User: The target is the Swt1-like HEPN domain-containing protein from Anaerobacillus.

Target sequence: MNEKELEYMKSAYGMLYEIEVKLDRMIVANLTKKYGYTWLLQRYETKTALHTRISYFVRYPNTLPHFTEDQIKLLYKLPNIRNKIAHAVLIDESEYKQIEKCYRLVKRQPIRKRERKSLIS

Starting nanobody, numbered sequentially: QVQLQESGGGLVQAGGSLRLSCAASGSTLRNSVMGWYRQAPGKEREFVAGIISELYTLYADSVKGRFTISRDNAKNTVYLQMNSLKPEDTAVYYCAVAINGEIPDDYIPPSEMEYWGQGTQVTVSS

The two are predicted to dock like this:
Amino acid sequence: MNEKELEYMKSAYGMLYEIEVKLDRMIVANLTKKYGYTWLLQRYETKTALHTRISYFVRYPNTLPHFTEDQIKLLYKLPNIRNKIAHAVLIDESEYKQIEKCYRLVKRQPIRKRERKSLIS
Amino acid sequence: QVQLQESGGGLVQAGGSLRLSCAASGSTLRNSVMGWYRQAPGKEREFVAGIISELYTLYADSVKGRFTISRDNAKNTVYLQMNSLKPEDTAVYYCAVAINGEIPDDYIPPSEMEYWGQGTQVTVSS
């Protein structure tokens, strides 16, 4: 693996790391708020697999920040790409672009789901 | 008020297949948790399968690999495809819905469900 390929893979891993950290923070913050910290500790491990983290956004559509069905399908492409990077397998340009798209998608989401409040309340 | 109408039950030989349908009226089910349950004579009602979207389904261990839950949003209908049926699958099958439900565990207790169908009999002969 040459220097350009190494930087390419480091950049891809960096984006994945930030995606995973932010998904984790979204899960912890919102489920703690709704169900309590003790409830969450019994059910959620911060080192859980990426596909399990993604499934929470399907299982808790009213509690976690919203992703559309197409966005969830896109996120579900990441676990295989993550496994390739973890085994130092060079990813192709299509896989890198999938990471970039997911990165932008996740980055723009708030950590906490916005409550429905009227400004005139 | 949601009304649930099950269909597709009947008598089938072991190894055969049936497809159950559950049509909902009175509300859209797009963001609802839907499930199938069954009750054999002298037994408690048990969870069979659940769905919140096409992207998340779950099954009782006894039916994994044989049964498939799915939904058709255009028809506001949920299905249970039952393959490789066994005499032990003989029961009344119930459709159930929880509006704005979530799936916090790896099964859905009947107590989590808000609306129930009347049930459809499935009989599997040896």
């Amino acid at each position: 693996m040459n220097e350009k390929e190494l930087e390419y893979m480091k950049s891809a891993y960096g984006m994945l790391y930030e995606i995973e950290v932010k998904l984790d923070r979204m899960i912890v913050a919102n489920l703690t708020k709704k169900y309590g910290y003790t409830w969450l500790l019994q059910r959620y491990e911060t080192k859980t697999a990426l596909h399990t983290r993604i499934s929470y956004f399907v299982r808790y559509p009213n509690t976690l920040p919203h992703f559309t069905e197409d966005q969830i399908k896109l996120l579900y492409k990441l676990p295989n790409i993550r496994n390739k990077i973890a085994h130092a397998v060079l990813i192709d340009e299509s896989e890198y672009k999938q990471i970039e798209k997911c990165y932008r998608l996740v980055k723009r989401q708030p950590i906490r789901k916005r409550e429905r409040k009227s400004l005139i309340s | 008020q949601v009304q649930l109408q099950e269909s597709g039950g009947g008598l089938v030989q072991a190894g055969g297949s049936l497809r159950l349908s559950c049509a909902a009226s009175g509300s859209t089910l797009r963001n609802s948790v839907m499930g199938w349950y069954r009750q054999a004579p002298g037994k408690e009602r048990e969870f069979v399968a659940g769905i919140i979207s096409e992207l998340y389904t779950l099954y009782a261990d006894s039916v994994k690999g044989r049964f498939t839950i799915s939904r058709d949003n255009a028809k506001n209908t949920v299905y249970l495809q039952m393959n490789s049926l066994k005499p032990e699958d003989t029961a009344v099958y119930y459709c159930a819905v929880a509006i704005n439900g979530e799936i916090p565990d790896d099964y859905i207790p009947p107590s989590e469900m808000e609306y129930w169908g009347q049930g459809t009999q499935v009989t599997v002969s040896s």

All structures and outcomes here are predicted by a model, with no binding measured. What does L55M+G101Y+E102W+D105H do to the nanobody?

Model: It ranks far lower, with no reliable pose. In the parent, E102 forms a salt bridge with target K34 and hydrogen bonds with Y35, N62 and T63, while binder D105 pairs with target R43. Removing both carboxylates may undo this anchoring of CDR3.

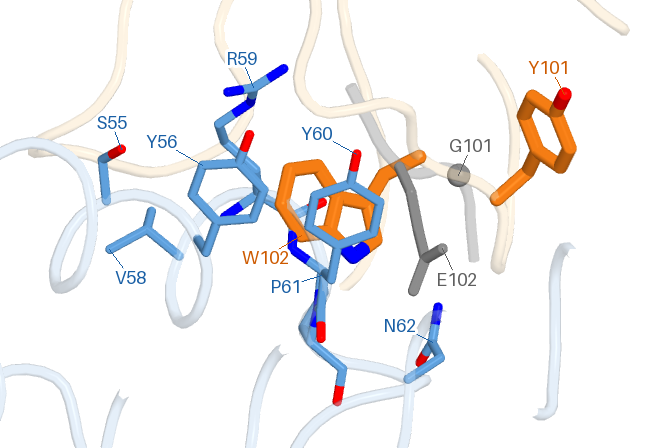
E102W and G101Y on the parent's pose near target R59 to N62, with old side chains gray, new ones orange and target residues blue. In every panel, a dashed line is a polar contact in that particular model; only those that persist from model to model count as bonds in the text.

User: What about L55F+G101Y?

Model: This mutant is expected to help and becomes the parent. In CDR2, F55 keeps leucine's contacts with target I72 and K73 and reaches Y76, a plausible partner for an aromatic ring. Y101 rests against target P61, which glycine only grazed. Either mutation could be responsible.

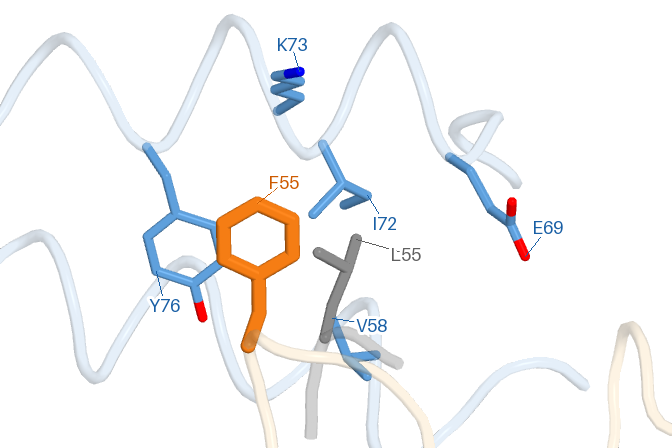
L55F beside target I72, K73 and Y76.

User: And I52R+E102D?

Model: Computed binding goes up, so both are kept. I52 simply lay against target V58, whereas arginine also hydrogen-bonds to the backbone of V58 and R59. The shorter D102 still bonds to target N62 and T63, and recovers a K34 salt bridge the parent had lost.

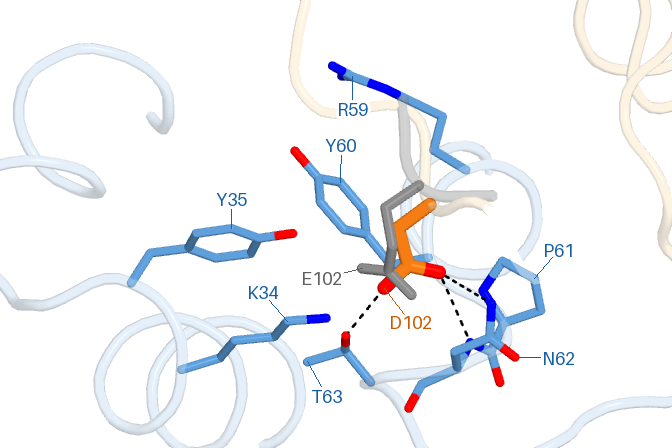
E102D among target K34, Y35, N62 and T63.

User: How does I103T+D105L fare?

Model: It underperforms in silico. T103 preserves the backbone bonds to target R59, but leucine cannot replace D105's salt bridge to target R43, a likely cost. Binder R52 also loses its bonds to the target backbone.

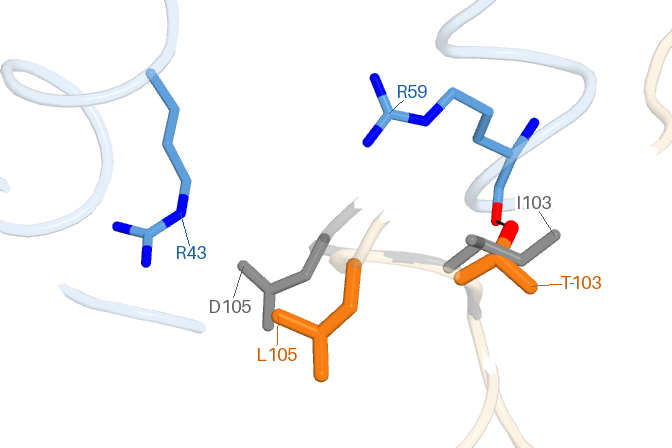
I103T and D105L with target R43 and R59.

User: What happens with D102Y+I103F?

Model: Computed binding drops sharply, and the nanobody has no dependable placement. D102 was bonding to target K34, N62 and T63, and I103's backbone to target R59. Two rings may crowd this stretch, besides removing its charge.

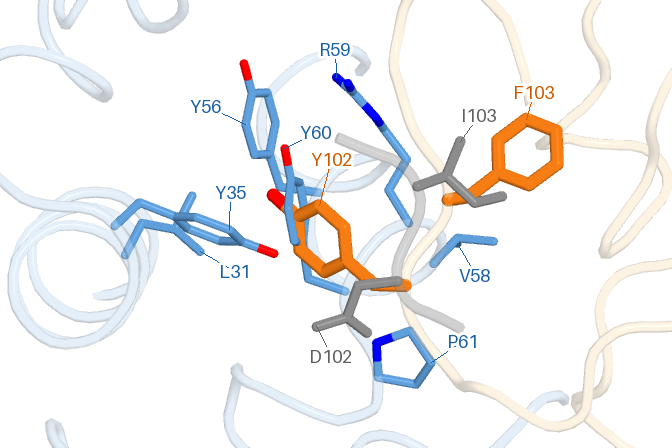
D102Y and I103F on the parent's pose near target Y35, R59 and Y60.

User: And Y56F+I103M+P104F?

Model: This is predicted to weaken binding greatly, leaving the pose uncertain. All three original residues hydrogen-bond to target R59. F56 lacks tyrosine's hydroxyl, and F104 may be too large for proline's place against target W39 and Y60.

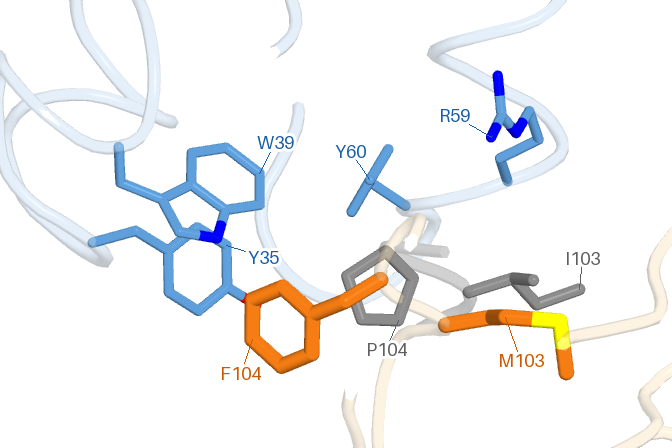
P104F and I103M near target W39, R59 and Y60.

User: What does F55A+D102M do?

Model: It ranks far below the parent, without a convincing pose. Alanine cannot cover target V58, I72, K73 and Y76 as F55 did, and methionine cannot reproduce D102's polar bonds, so both CDR2 and CDR3 probably suffer.

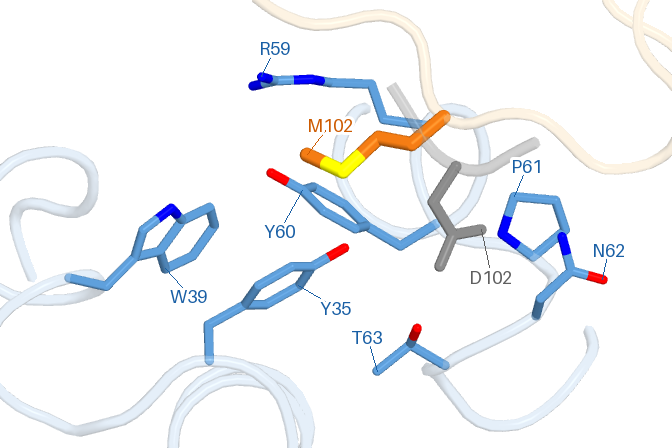
D102M on the parent's pose beside target Y60, N62 and T63.

User: How about V33I+S53F+Y101G+P104V?

Model: It outperforms the parent in silico and replaces it. S53 only brushed target V58, but F53 nestles against V58, T68, E69 and I72, plausibly burying more nonpolar surface. V104 meets target Y35 and W39, giving up proline's contacts with R59 and Y60. I33 and G101 make only glancing contact. In CDR1, R30 gains a salt bridge to target D70, and N31 engages target H66 and E69. No single mutation can be credited.

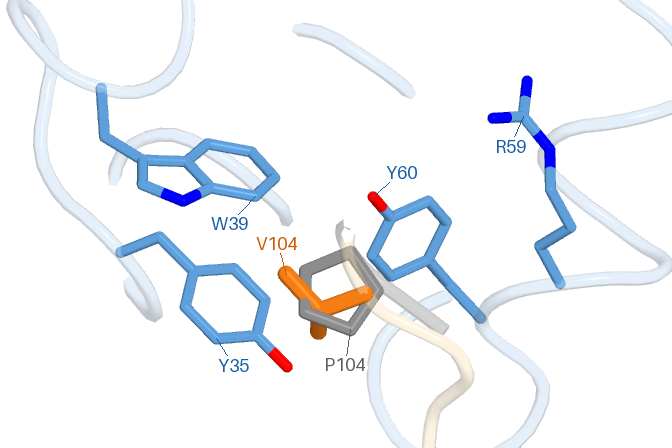
P104V among target Y35, W39, R59 and Y60.

User: And E54V+Y56S+D102F?

Model: It is expected to hurt badly, and no clear pose emerges. Valine removes a negative charge near target E69, but any relief seems outweighed by losing Y56's ring against target V58 and R59, D102's hydrogen bonds, or both.

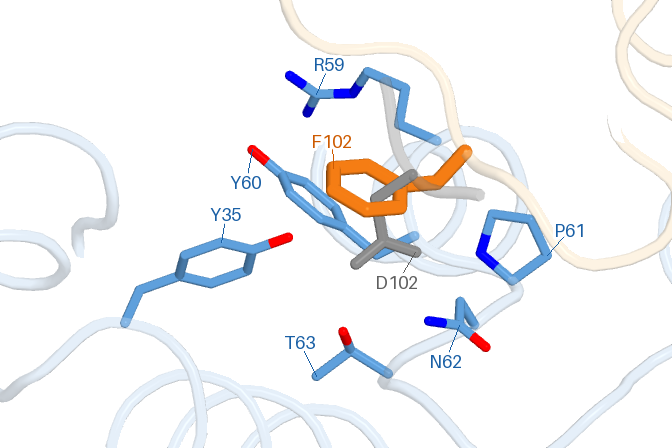
D102F on the parent's pose near target Y35, N62 and T63.

User: What comes of D102W+I103L?

Model: Computed binding falls steeply, with no trustworthy pose. Tryptophan probably cannot fit where the small aspartate bonds to target Y35, N62 and T63. Leucine's effect beside target R59 cannot be separated from that.

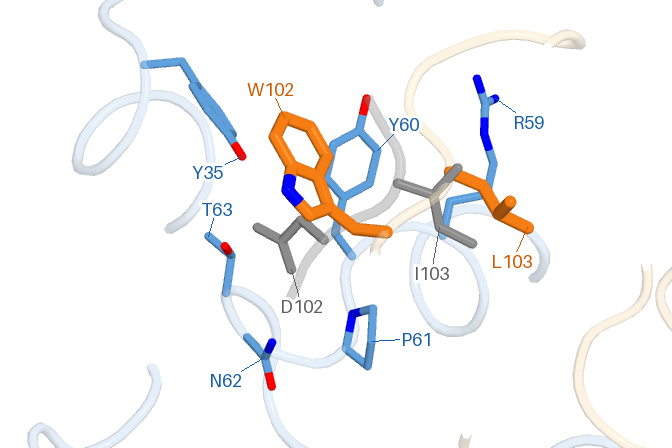
D102W and I103L near target Y35, R59 and T63.

User: What about R30K+N100H+E112D?

Model: This mutant ranks higher and is the new parent, though the contacts do not explain why. R30 had salt bridges to target E69 and D70 while sitting near the like-charged K73; K30 hardly reaches those acids. H100 skims target N62, where asparagine bonded to target R116. Position 112 has no lasting contact either way.

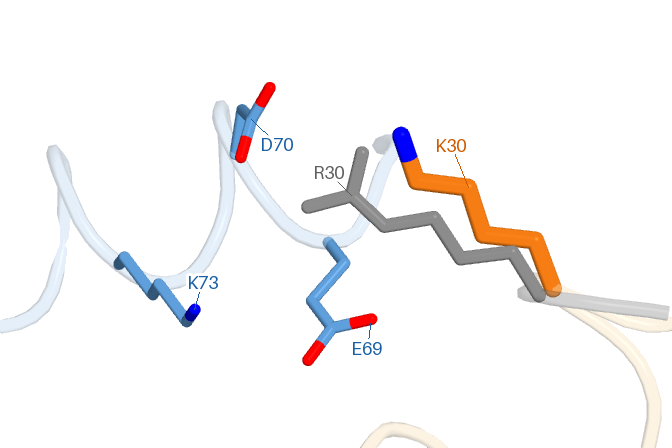
R30K near target E69, D70 and K73.

User: And I33A+F53G+H100N+V104P?

Model: It underperforms by a wide margin in silico. A33 leaves target P61, and G53 abandons the whole patch around target V58 and I72. P104 trades target Y35 and W39 for R59 and Y60, while N100 makes little contact. Since both of those served in earlier parents, the two truncations are likelier causes.

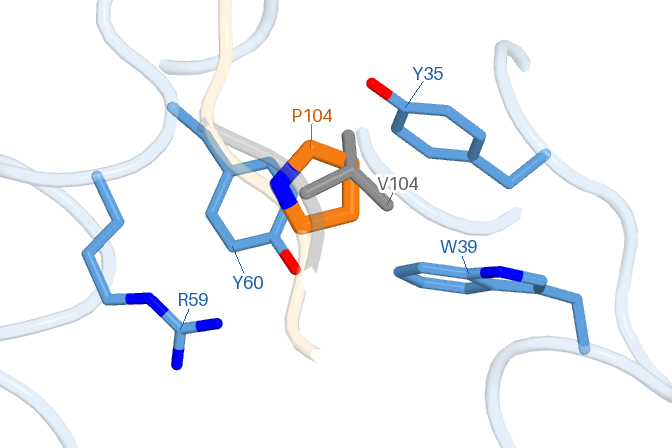
V104P beside target Y35, W39, R59 and Y60.

User: How does E54D+I103V do?

Model: It ranks much lower, and its pose is unresolved. E54 and I103 use their backbones to bond to target E69 and R59 respectively. Shorter side chains could in principle keep those bonds, so the contacts leave this large drop unexplained.

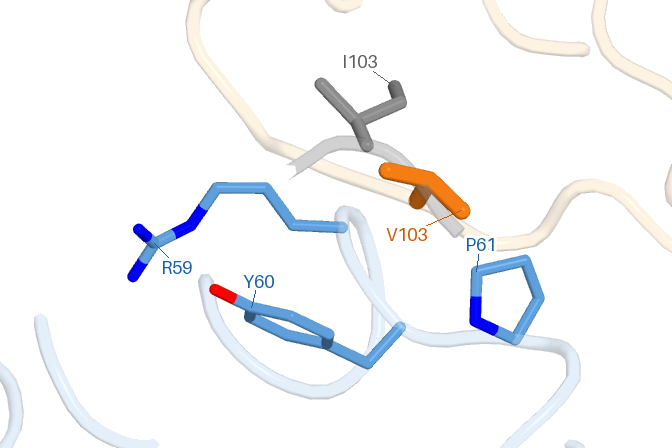
I103V on the parent's pose by target R59, Y60 and P61.

User: And N31L+E54A+D102F+I103Q?

Model: Binding is predicted to weaken severely, with no settled pose. The mutant replaces polar N31, which meets target H66 and E69, and strips away D102's carboxylate. Changes at 54 and 103 may also disturb backbone bonding to target E69 and R59.

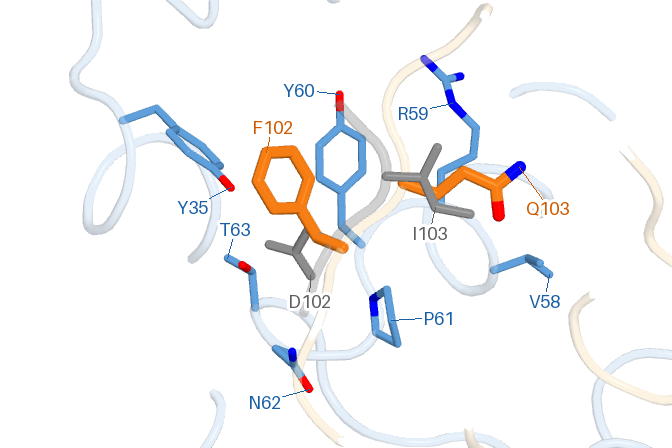
D102F and I103Q near target Y35, R59, N62 and T63.

User: What does N31F+D102G give?

Model: Computed binding goes far down, and the nanobody cannot be placed reliably. Glycine adds no bulk, hinting that D102's bonds to target Y35, N62 and T63 matter in themselves. However, F31 could also disrupt asparagine's site by target H66.

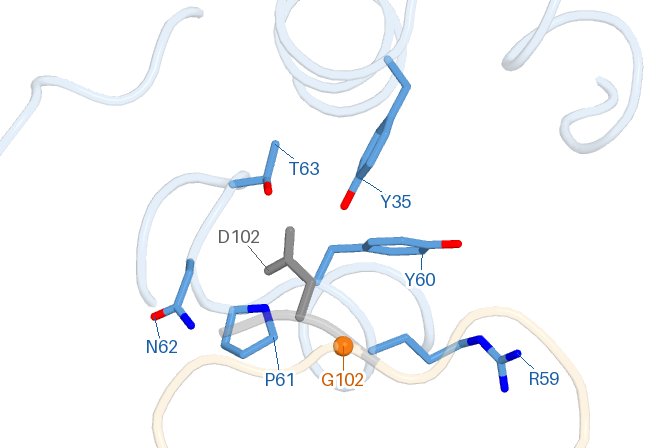
D102G beside target Y35, N62 and T63.

User: How about N31R+F53Y+I103L+D105E?

Model: This is expected to hurt considerably. R31 contacts target P61 instead of H66 and E69. Y53 keeps target V58 and E69 but loses T68 and I72, perhaps because its hydroxyl fits poorly. L103 and E105 still hold target R59 and R43, which points tentatively to the first two mutations.

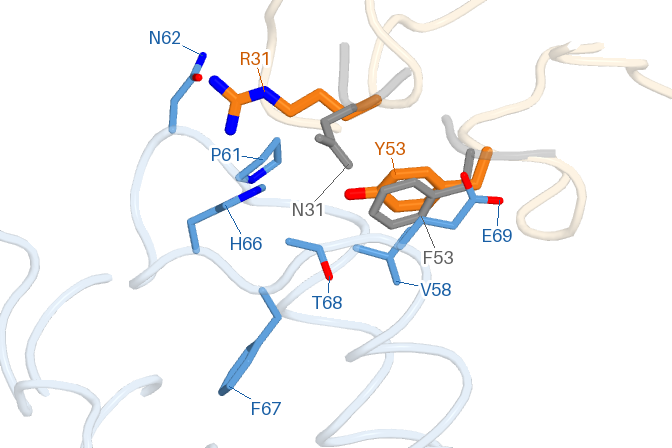
F53Y and N31R among target V58, P61, H66 and E69.

User: And R52I+F55N?

Model: It ranks far lower. I52 still touches target P61, but its side chain cannot donate arginine's hydrogen bonds to the backbone of F57 and V58. Small, polar N55 loses the ring's contacts with target E69, K73 and Y76.

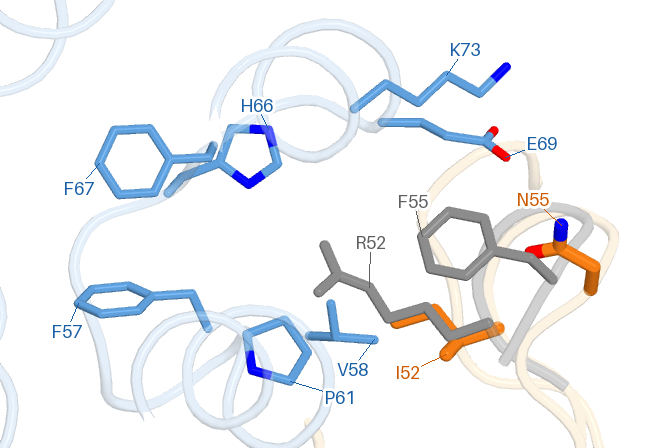
R52I and F55N near target F57, V58, P61 and K73.

User: Which design is best overall?

Model: The parent formed by R30K+N100H+E112D, which ranks far above the start and has a confidently predicted interface. Altogether it carries R30K+V33I+I52R+S53F+L55F+N100H+E102D+P104V+E112D.

Its sequence: QVQLQESGGGLVQAGGSLRLSCAASGSTLKNSIMGWYRQAPGKEREFVAGIRFEFYTLYADSVKGRFTISRDNAKNTVYLQMNSLKPEDTAVYYCAVAIHGDIVDDYIPPSDMEYWGQGTQVTVSS

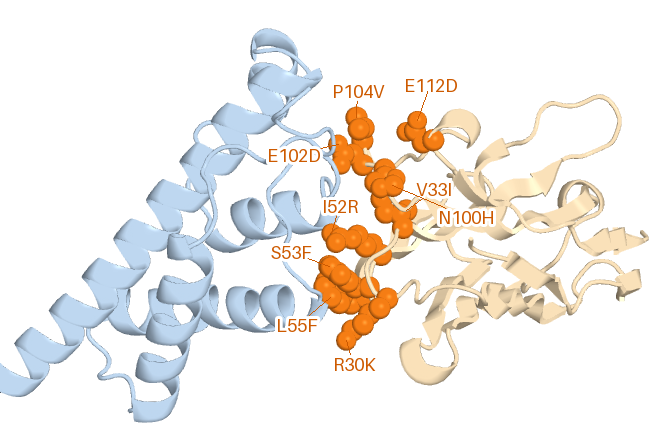
The final complex, with the target pale blue, the binder pale orange and side chains that differ from the start as orange spheres.

User: What does this target want from a binder?

Model: In CDR3, the predictions favor an acid at 102 to bond with target Y35, N62 and T63, and another at 105 facing target R43. Between them, they favor isoleucine at 103, pairing backbones with target R59, and a compact nonpolar residue at 104 against target W39.

In CDR2, they favor arginine at 52 to reach the target backbone, and aromatic rings at 53, 55 and 56 over the helices bearing target V58, I72 and Y76. Binder N31 and I33 add support at target H66 and P61.

Because mutations came in groups, these preferences are inferred. The predictions argue against shrinking the CDR2 rings, replacing N31 or I103, and above all removing the carboxylate at 102.